# Designing an antibody against the KH domain of ribosomal protein uS3

The target is the type-2 KH domain of small ribosomal subunit protein uS3 from Desulfovibrio desulfuricans. The site spans helices, loops and a strand, with hydrophobic side chains flanked by charged ones.

Target sequence: IRAFVKKLLYHAGLSKIEIERAGGKVRLILSTARPGIVIGRKGVEIEKLRNDLRQKFGREFSLEVNEIR

Starting antibody Fv: VH: QVQLVQSGAEVKKPGASVKVSCKASGYTFTDYFTHWVRQAPGQGLEWMGYILSKAGLIKYNEKFRGKATMTSDTSASTAYMELSSLRSDDTAVYYCARAEDVESAMDYWGQGTTVTVSS VL: DIVMTQSPSTLSASVGDRVTITCKASQDVDDGLAWYQQKPGKAPKLLISDASTLQSGVPSRFSGSGSGTEFTLTISSLQPDDFATYFCQQYESEPETFGQGTKLEIK

Here is the predicted structure of the unmutated complex.
């Protein structure tokens, strides 16, 4: 999971990827200086990420994007 | 027209949980961020976080992480917020509101749901 | 957290007056600032977004200005419907934060 996300988003300026597993759910916490680039206008880019993750791993992910100062 | 309709008022005892609903109509629910904002009696407004259902994107204000759980049902155009381990200082009006983008104002609000926590 | 400080906390005015409410941010929020109106028992209503953009359906007597750390909401000719509490809100940085409110009362 971490390697796949790093490959997809490294060019988008990700600094950190945290993966949490609780109750059969997987949550990804993406840390970036530019949250707007990762999320995209109207959430288009982050929606694409969720769809790519679903296709690759066959499961739904919860996503969170944090701004790093 | 654009409308957000919230579930009715709740009275709870300390330690209980409550789940507030926010049903959207008049727009494509999945294209908008749904925010949650609270207002304690006689107080100002406090941002709790947002959800974008089409992306599974959820952001919490760290103050409410672990207290609040935001979910959605895309097929019902409904956002939910569950508050756990209620205390008397959780007594407030809870609003849902929509925003077009992550850095946008909240242009339409639900009518609010009063949650009262008392012994 | 970015602290939003409104002044004054309470403002008494008469119908027809020009009123100005100020909002100061503890850090630069560029133009990521909104103004809301709230009446007792009602949800907030968006008036101004992006510091100066008037929301559709809001009377033109409302205007917003400013950028960075200091913002103003101006009502050019106060009407009876304008007596309410006004909040500013920044959405440039997480967590999003609101000012403490300004209550506009009839004199």

All structures and binding outcomes here are computed predictions, not laboratory measurements. Numbering runs sequentially along each chain rather than by an antibody scheme. Each candidate is made from the running best, initially the starting design, and compared with it. Only beneficial candidates are carried forward.

## 1. Heavy-chain K59F

Q: Heavy-chain K59, in CDR-H2, lies against target E64, forms a salt bridge with it and hydrogen-bonds to target N66. What does K59F do?

A: It is predicted to be strongly deleterious, and no reliable bound arrangement emerges. Phenylalanine offers neither charge nor a side-chain hydrogen bond, which probably makes it a poor partner for these polar residues.

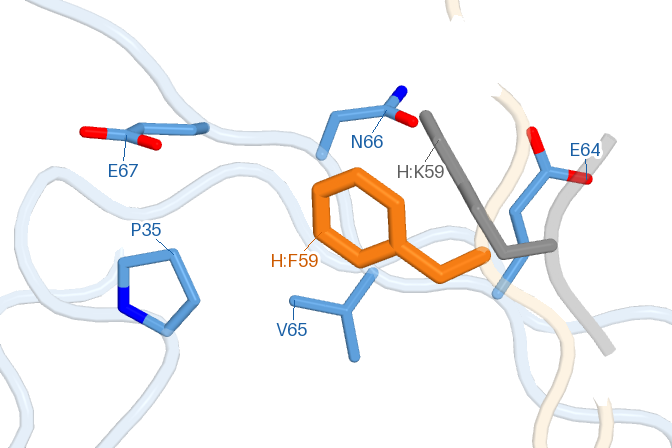
Heavy-chain K59F is shown near target E64, V65 and N66, with the old side chain gray, the new one orange and target residues blue. Only one of the repeated predictions is pictured each time, with dashes for its possible hydrogen bonds; the text counts only contacts that most of the models share.

## 2. Heavy-chain D101N/light-chain S93E

Q: Heavy-chain D101 hydrogen-bonds to the backbone of target K42, while light-chain S93 grazes target E67 and R69. How does D101N/S93E fare?

A: The pair is predicted to diminish binding. Heavy-chain N101 keeps the hydrogen bond, and light-chain E93 gains a salt bridge to target R69. Losing a negative charge near target K42, or adding one near target E67, may outweigh that gain.

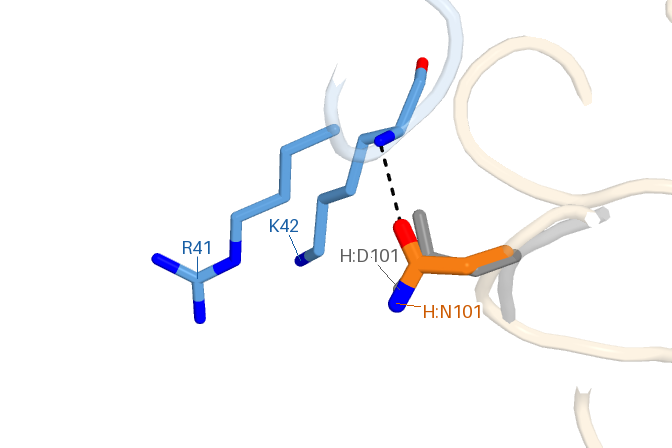
Heavy-chain D101N is shown beside target R41 and K42.

## 3. Heavy-chain L57W/E100D

Q: Heavy-chain L57 nestles among target I39, I46, L63, E64 and V65, and heavy-chain E100 forms a salt bridge with target K42. What follows from L57W/E100D?

A: Predicted binding diminishes sharply, and the antibody cannot be placed with confidence. Tryptophan may overfill the largely hydrophobic patch, or the shorter aspartate may fall short of the lysine. Neither is tested alone.

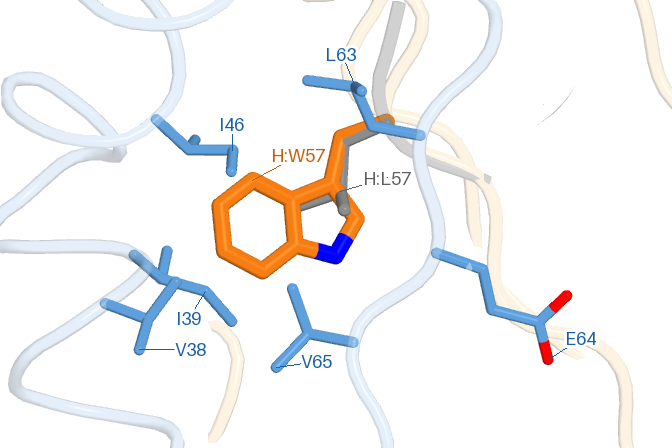
Heavy-chain L57W, laid onto the earlier design's pose, is shown among target I39, I46, L63 and V65.

## 4. Heavy-chain K54E/light-chain Q27W

Q: Heavy-chain K54 forms a salt bridge with target E47, rests on G43 and hydrogen-bonds with K42 and R50. Light-chain Q27 only brushes target R69. What does K54E/Q27W bring?

A: This candidate is predicted to be highly deleterious, leaving its contacts uncertain. Repulsion between the new glutamate and target E47 is a plausible cause, though the bulky tryptophan may contribute.

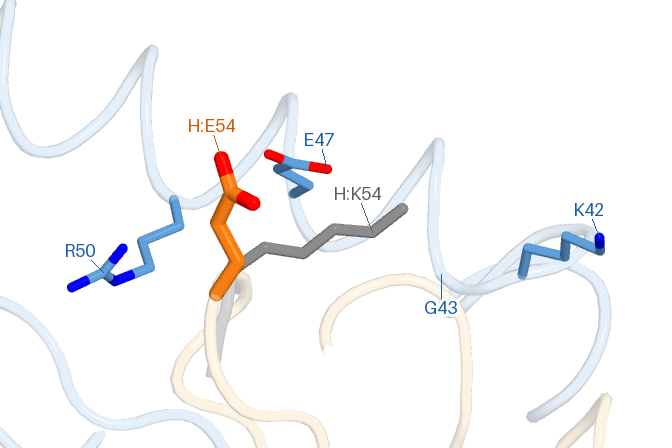
Heavy-chain K54E is shown with target K42, G43, E47 and R50.

## 5. Heavy-chain K59S/light-chain Q27L

Q: Heavy-chain K59 engages target E64 and N66, and light-chain Q27 just reaches target R69. What happens with K59S/Q27L?

A: The replacements are predicted to be deleterious. Neither new residue holds a lasting contact, and heavy-chain S53 loses its backbone hydrogen bond to target R50. The missing lysine interactions are the likelier cause, in line with candidate 1.

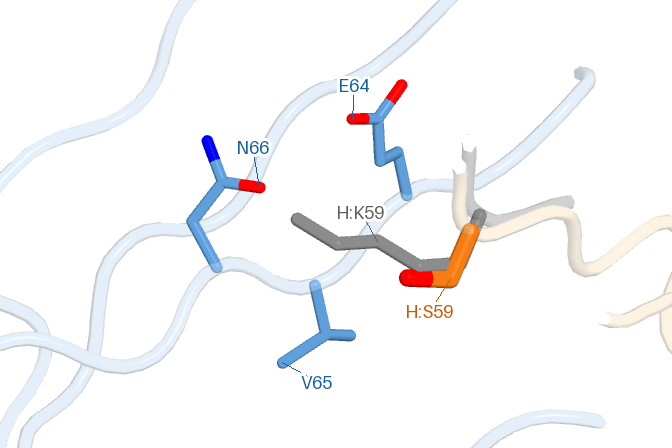
Heavy-chain K59S is shown beside target E64, V65 and N66.

## 6. Light-chain E94Q/E96P

Q: In CDR-L3, light-chain E94 skims target V65 and E67, while light-chain E96 has no stable target contact. How does E94Q/E96P compare?

A: It is predicted to boost binding and becomes the running best. The backbone of light-chain Q94 hydrogen-bonds to target E67, and light-chain S93 also bonds to that residue. The proline makes no steady contact. Meanwhile, heavy-chain S53 loses its bond to target R50, and heavy-chain E100 its salt bridge to target K42.

Removing negative charge may ease the approach to target E67, and proline may stiffen the loop, but their shares cannot be separated.

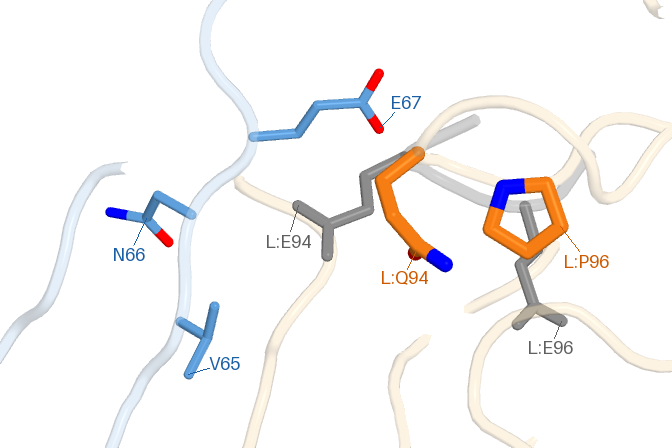
Light-chain E94Q/E96P is shown with target V65, N66 and E67.

## 7. Heavy-chain G56N

Q: Heavy-chain G56 makes a backbone-to-backbone hydrogen bond with target L63. What does adding a side chain through G56N do?

A: The replacement is predicted to be beneficial and joins the running best. Asparagine keeps that bond, leans on target R50 and S62, and hydrogen-bonds to the backbone of target F61. Heavy-chain S53 also regains its bond to target R50. A compact polar side chain appears to extend the pairing along the target strand.

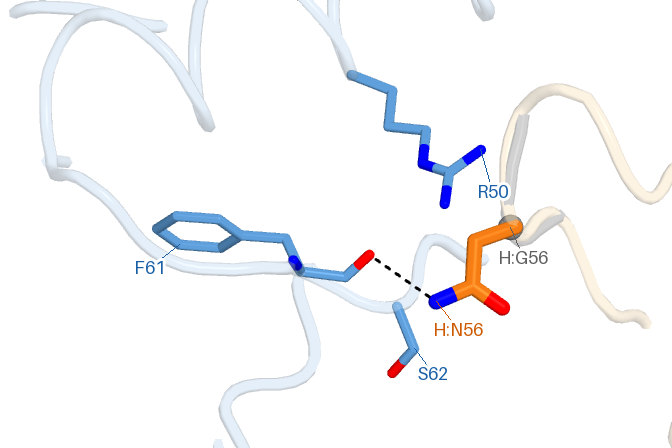
Heavy-chain G56N is shown with target R50, F61 and S62.

## 8. Heavy-chain A55G/V102L

Q: Heavy-chain A55 sits against target I46 and E47, and heavy-chain V102 against target I39. What is the effect of A55G/V102L?

A: The pair is predicted to diminish binding greatly. Leucine still meets target I39, but glycine trades alanine's packing for a backbone hydrogen bond to target E47. Despite some new packing elsewhere, heavy-chain K54 loses its salt bridge to target E47 and its bond to target R50. Glycine may loosen CDR-H2, although leucine could also shift the fit.

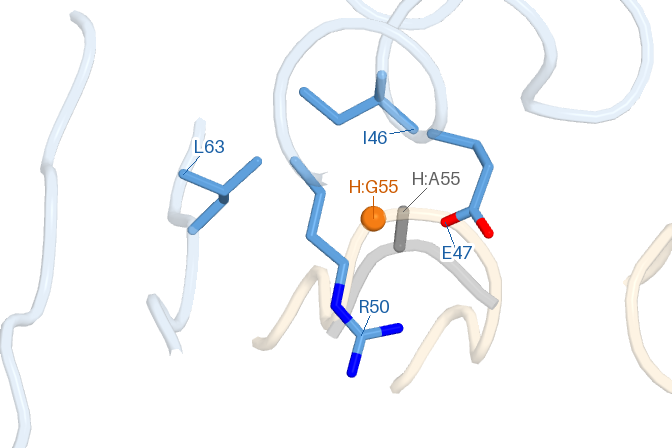
Heavy-chain A55G is shown near target I46, E47, R50 and L63.

## 9. Heavy-chain L52I/light-chain S93E

Q: Heavy-chain L52 lightly touches target K42, G43 and I46, and light-chain S93 now hydrogen-bonds to target E67. Where does L52I/S93E lead?

A: The prediction is strongly deleterious. Isoleucine no longer reaches target I46, and glutamate swaps the hydrogen bond for a salt bridge to target R69. As in candidate 2, an acid near target E67 may be costly. Isoleucine's branching could also disturb CDR-H2.

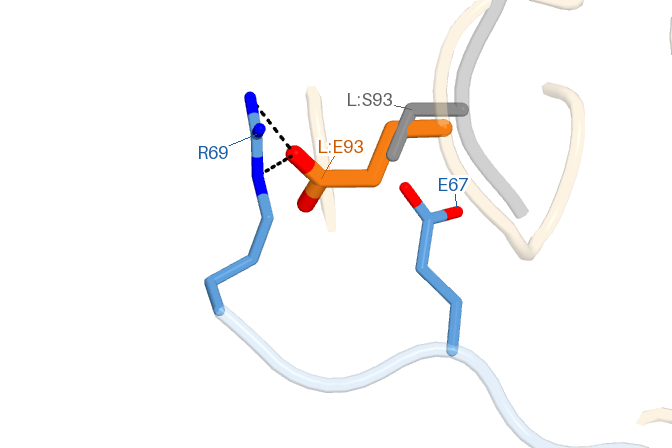
Light-chain S93E is shown beside target E67 and R69.

## 10. Heavy-chain D31W/A55R

Q: Heavy-chain D31 grazes target K42, while heavy-chain A55 lies against target I46 and E47. How does D31W/A55R do?

A: Binding is predicted to diminish steeply, with no dependable picture of the complex. Arginine probably lacks room against the target helix, though tryptophan may share the blame.

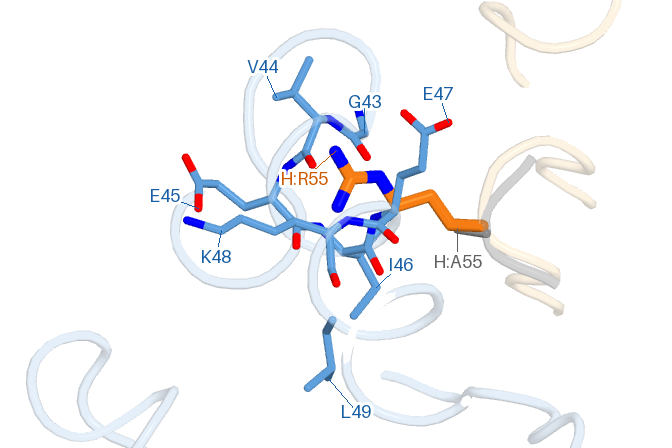
Heavy-chain A55R, laid onto the earlier design's pose, is shown against target residues G43 through L49.

## 11. Heavy-chain E103Q

Q: Heavy-chain E103, in CDR-H3, makes only glancing contact with target G36. What comes of removing its charge with E103Q?

A: The replacement is predicted to be neutral, so the running best stands. Glutamine makes the same faint contact, suggesting that this charge matters little here.

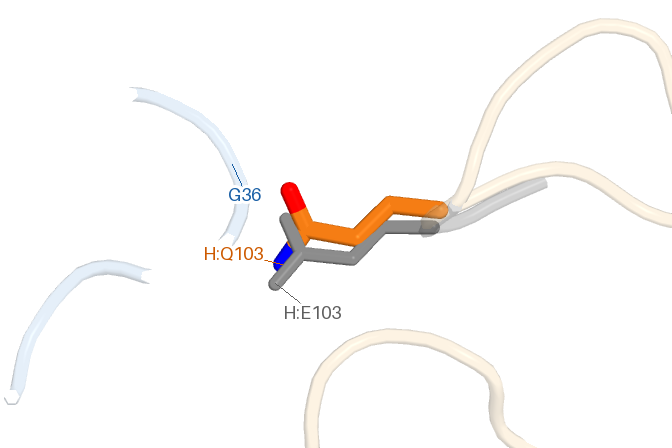
Heavy-chain E103Q is shown near target G36.

## 12. Heavy-chain D31E/L52S

Q: Heavy-chain D31 and L52 both brush target K42, and the leucine also skims target G43 and I46. What does D31E/L52S change?

A: It is predicted to be highly deleterious. Glutamate gains a salt bridge to target K42, but serine has no persistent contact. Heavy-chain S53 and N56 lose contacts with target R50, and heavy-chain K54 stops resting on target G43. Together with candidate 9, this hints that leucine supports the shape of CDR-H2, though neither candidate isolates it.

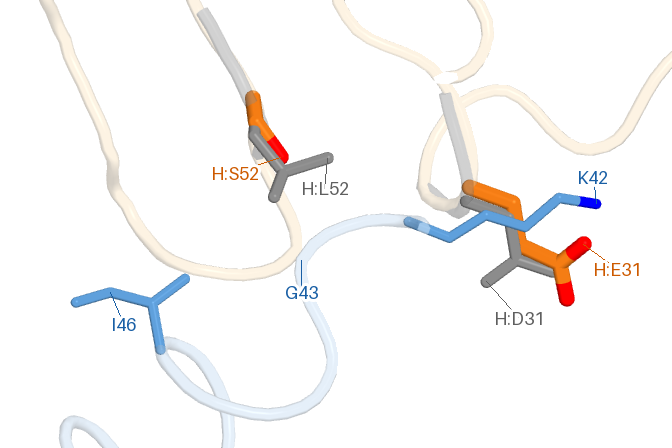
Heavy-chain D31E/L52S is shown with target K42, G43 and I46.

## 13. Heavy-chain N56I/light-chain Q94H

Q: Heavy-chain N56 contacts target R50, F61, S62 and L63, and the light-chain Q94 backbone bonds to target E67. What results from N56I/Q94H?

A: This pair is predicted to diminish binding. Histidine adds a backbone hydrogen bond to target R69. Isoleucine lies against target R50, E60 and S62 and keeps the L63 bond, but lacks the one to F61. Heavy-chain S53 and A55 also lose contacts. Extra packing may be a poor substitute for asparagine's hydrogen bond, although histidine's part is unresolved.

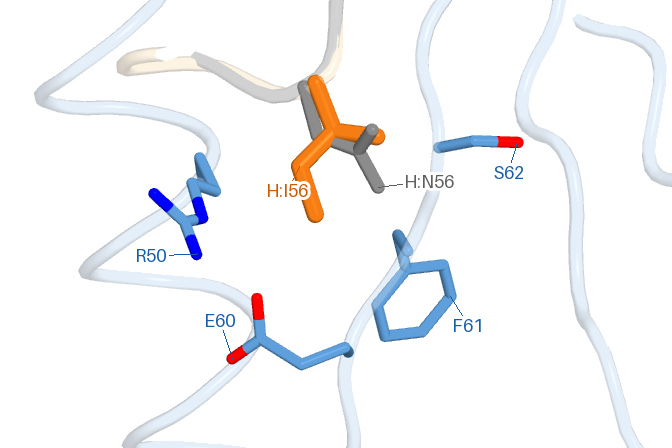
Heavy-chain N56I is shown with target R50, E60, F61 and S62.

## 14. Heavy-chain K59I

Q: Heavy-chain K59 still has its salt bridge to target E64 and hydrogen bond to target N66. How does K59I fare?

A: It is predicted to diminish binding severely. Isoleucine settles against target E64 and V65 but makes neither polar interaction. Candidates with phenylalanine, serine and isoleucine here all fall behind, which suggests that lysine's charge and reach matter.

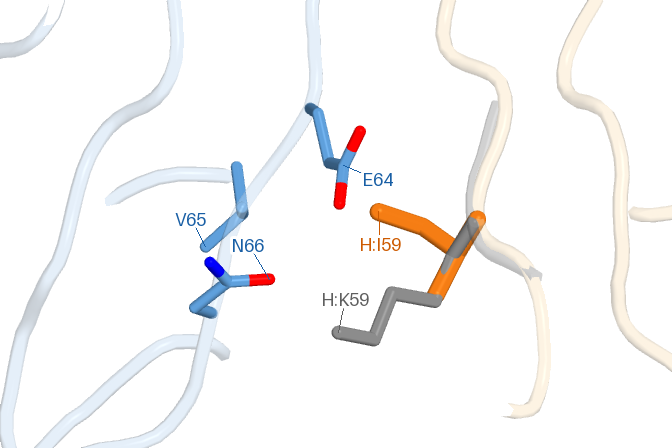
Heavy-chain K59I is shown beside target E64, V65 and N66.

## 15. Heavy-chain E103Q/light-chain D30K

Q: Heavy-chain E103 just reaches target G36, and light-chain D30 has no regular target partner. What does E103Q/D30K do?

A: The combination is predicted to be beneficial, and both replacements enter the running best. Contacts at these positions are unchanged and do not explain the gain. Since E103Q alone is neutral, D30K seems to matter, by itself or in combination, perhaps through longer-range electrostatics.

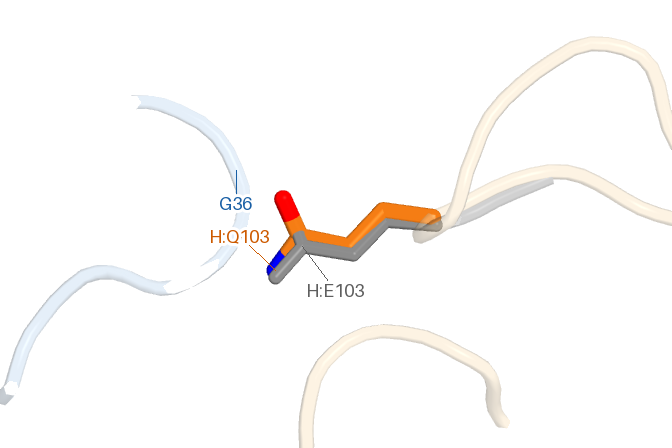
Heavy-chain E103Q is shown beside target G36.

## 16. Light-chain S93R

Q: In the running best, light-chain S93 hydrogen-bonds to target E67 and R69. What happens with S93R?

A: The predicted effect is neutral, and serine stays. Arginine forms a salt bridge with target E67 but also lies against the positively charged target R69, so attraction and repulsion may cancel.

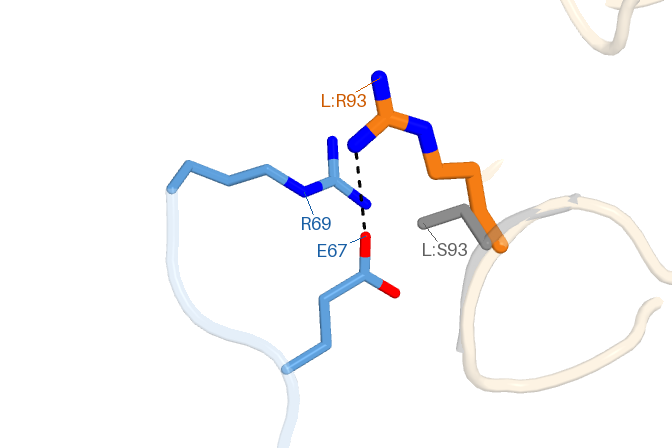
Light-chain S93R is shown with target E67 and R69.

## What the target wants

The overall best carries heavy-chain G56N/E103Q and light-chain D30K/E94Q/E96P. It is predicted to bind far better than the starting design, with a confidently modelled interface.

Final sequence: VH: QVQLVQSGAEVKKPGASVKVSCKASGYTFTDYFTHWVRQAPGQGLEWMGYILSKANLIKYNEKFRGKATMTSDTSASTAYMELSSLRSDDTAVYYCARAEDVQSAMDYWGQGTTVTVSS VL: DIVMTQSPSTLSASVGDRVTITCKASQDVKDGLAWYQQKPGKAPKLLISDASTLQSGVPSRFSGSGSGTEFTLTISSLQPDDFATYFCQQYESQPPTFGQGTKLEIK

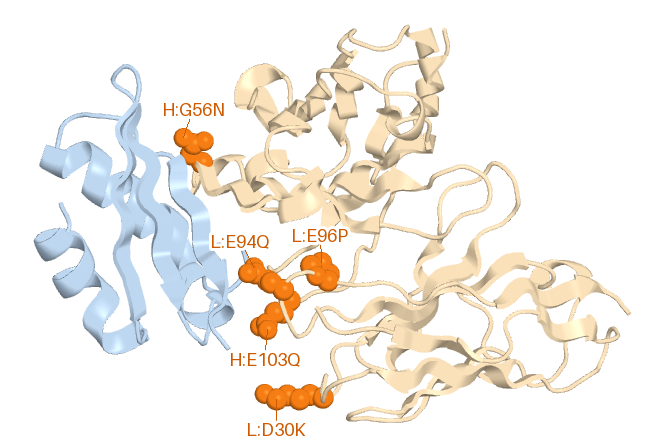
The final complex is shown with the target pale blue, the binder pale orange and side chains that differ from the start as orange spheres.

The predictions favor an interface carried by CDR-H2. Heavy-chain K54 and K59 supply positive charges for target E47 and E64, while small A55 and aliphatic L57 on the same loop cover the hydrophobic patch around target I46. Heavy-chain N56 and I58 pair with the backbone of target L63, and the asparagine adds a hydrogen bond to target F61. CDR-H3 contributes contacts with target I39 and K42. Near target E67 and R69, uncharged polar residues suit light-chain positions 93 and 94, and a less acidic light chain appears helpful.

The predictions argue most directly against hydrophobic replacements for heavy-chain K59. Paired replacements also caution against reversing the charge of heavy-chain K54, resizing its neighbor A55, enlarging heavy-chain L57, replacing heavy-chain L52, or putting glutamate at light-chain position 93. Overall, they favor preserving the fit of CDR-H2 over adding salt bridges at the rim.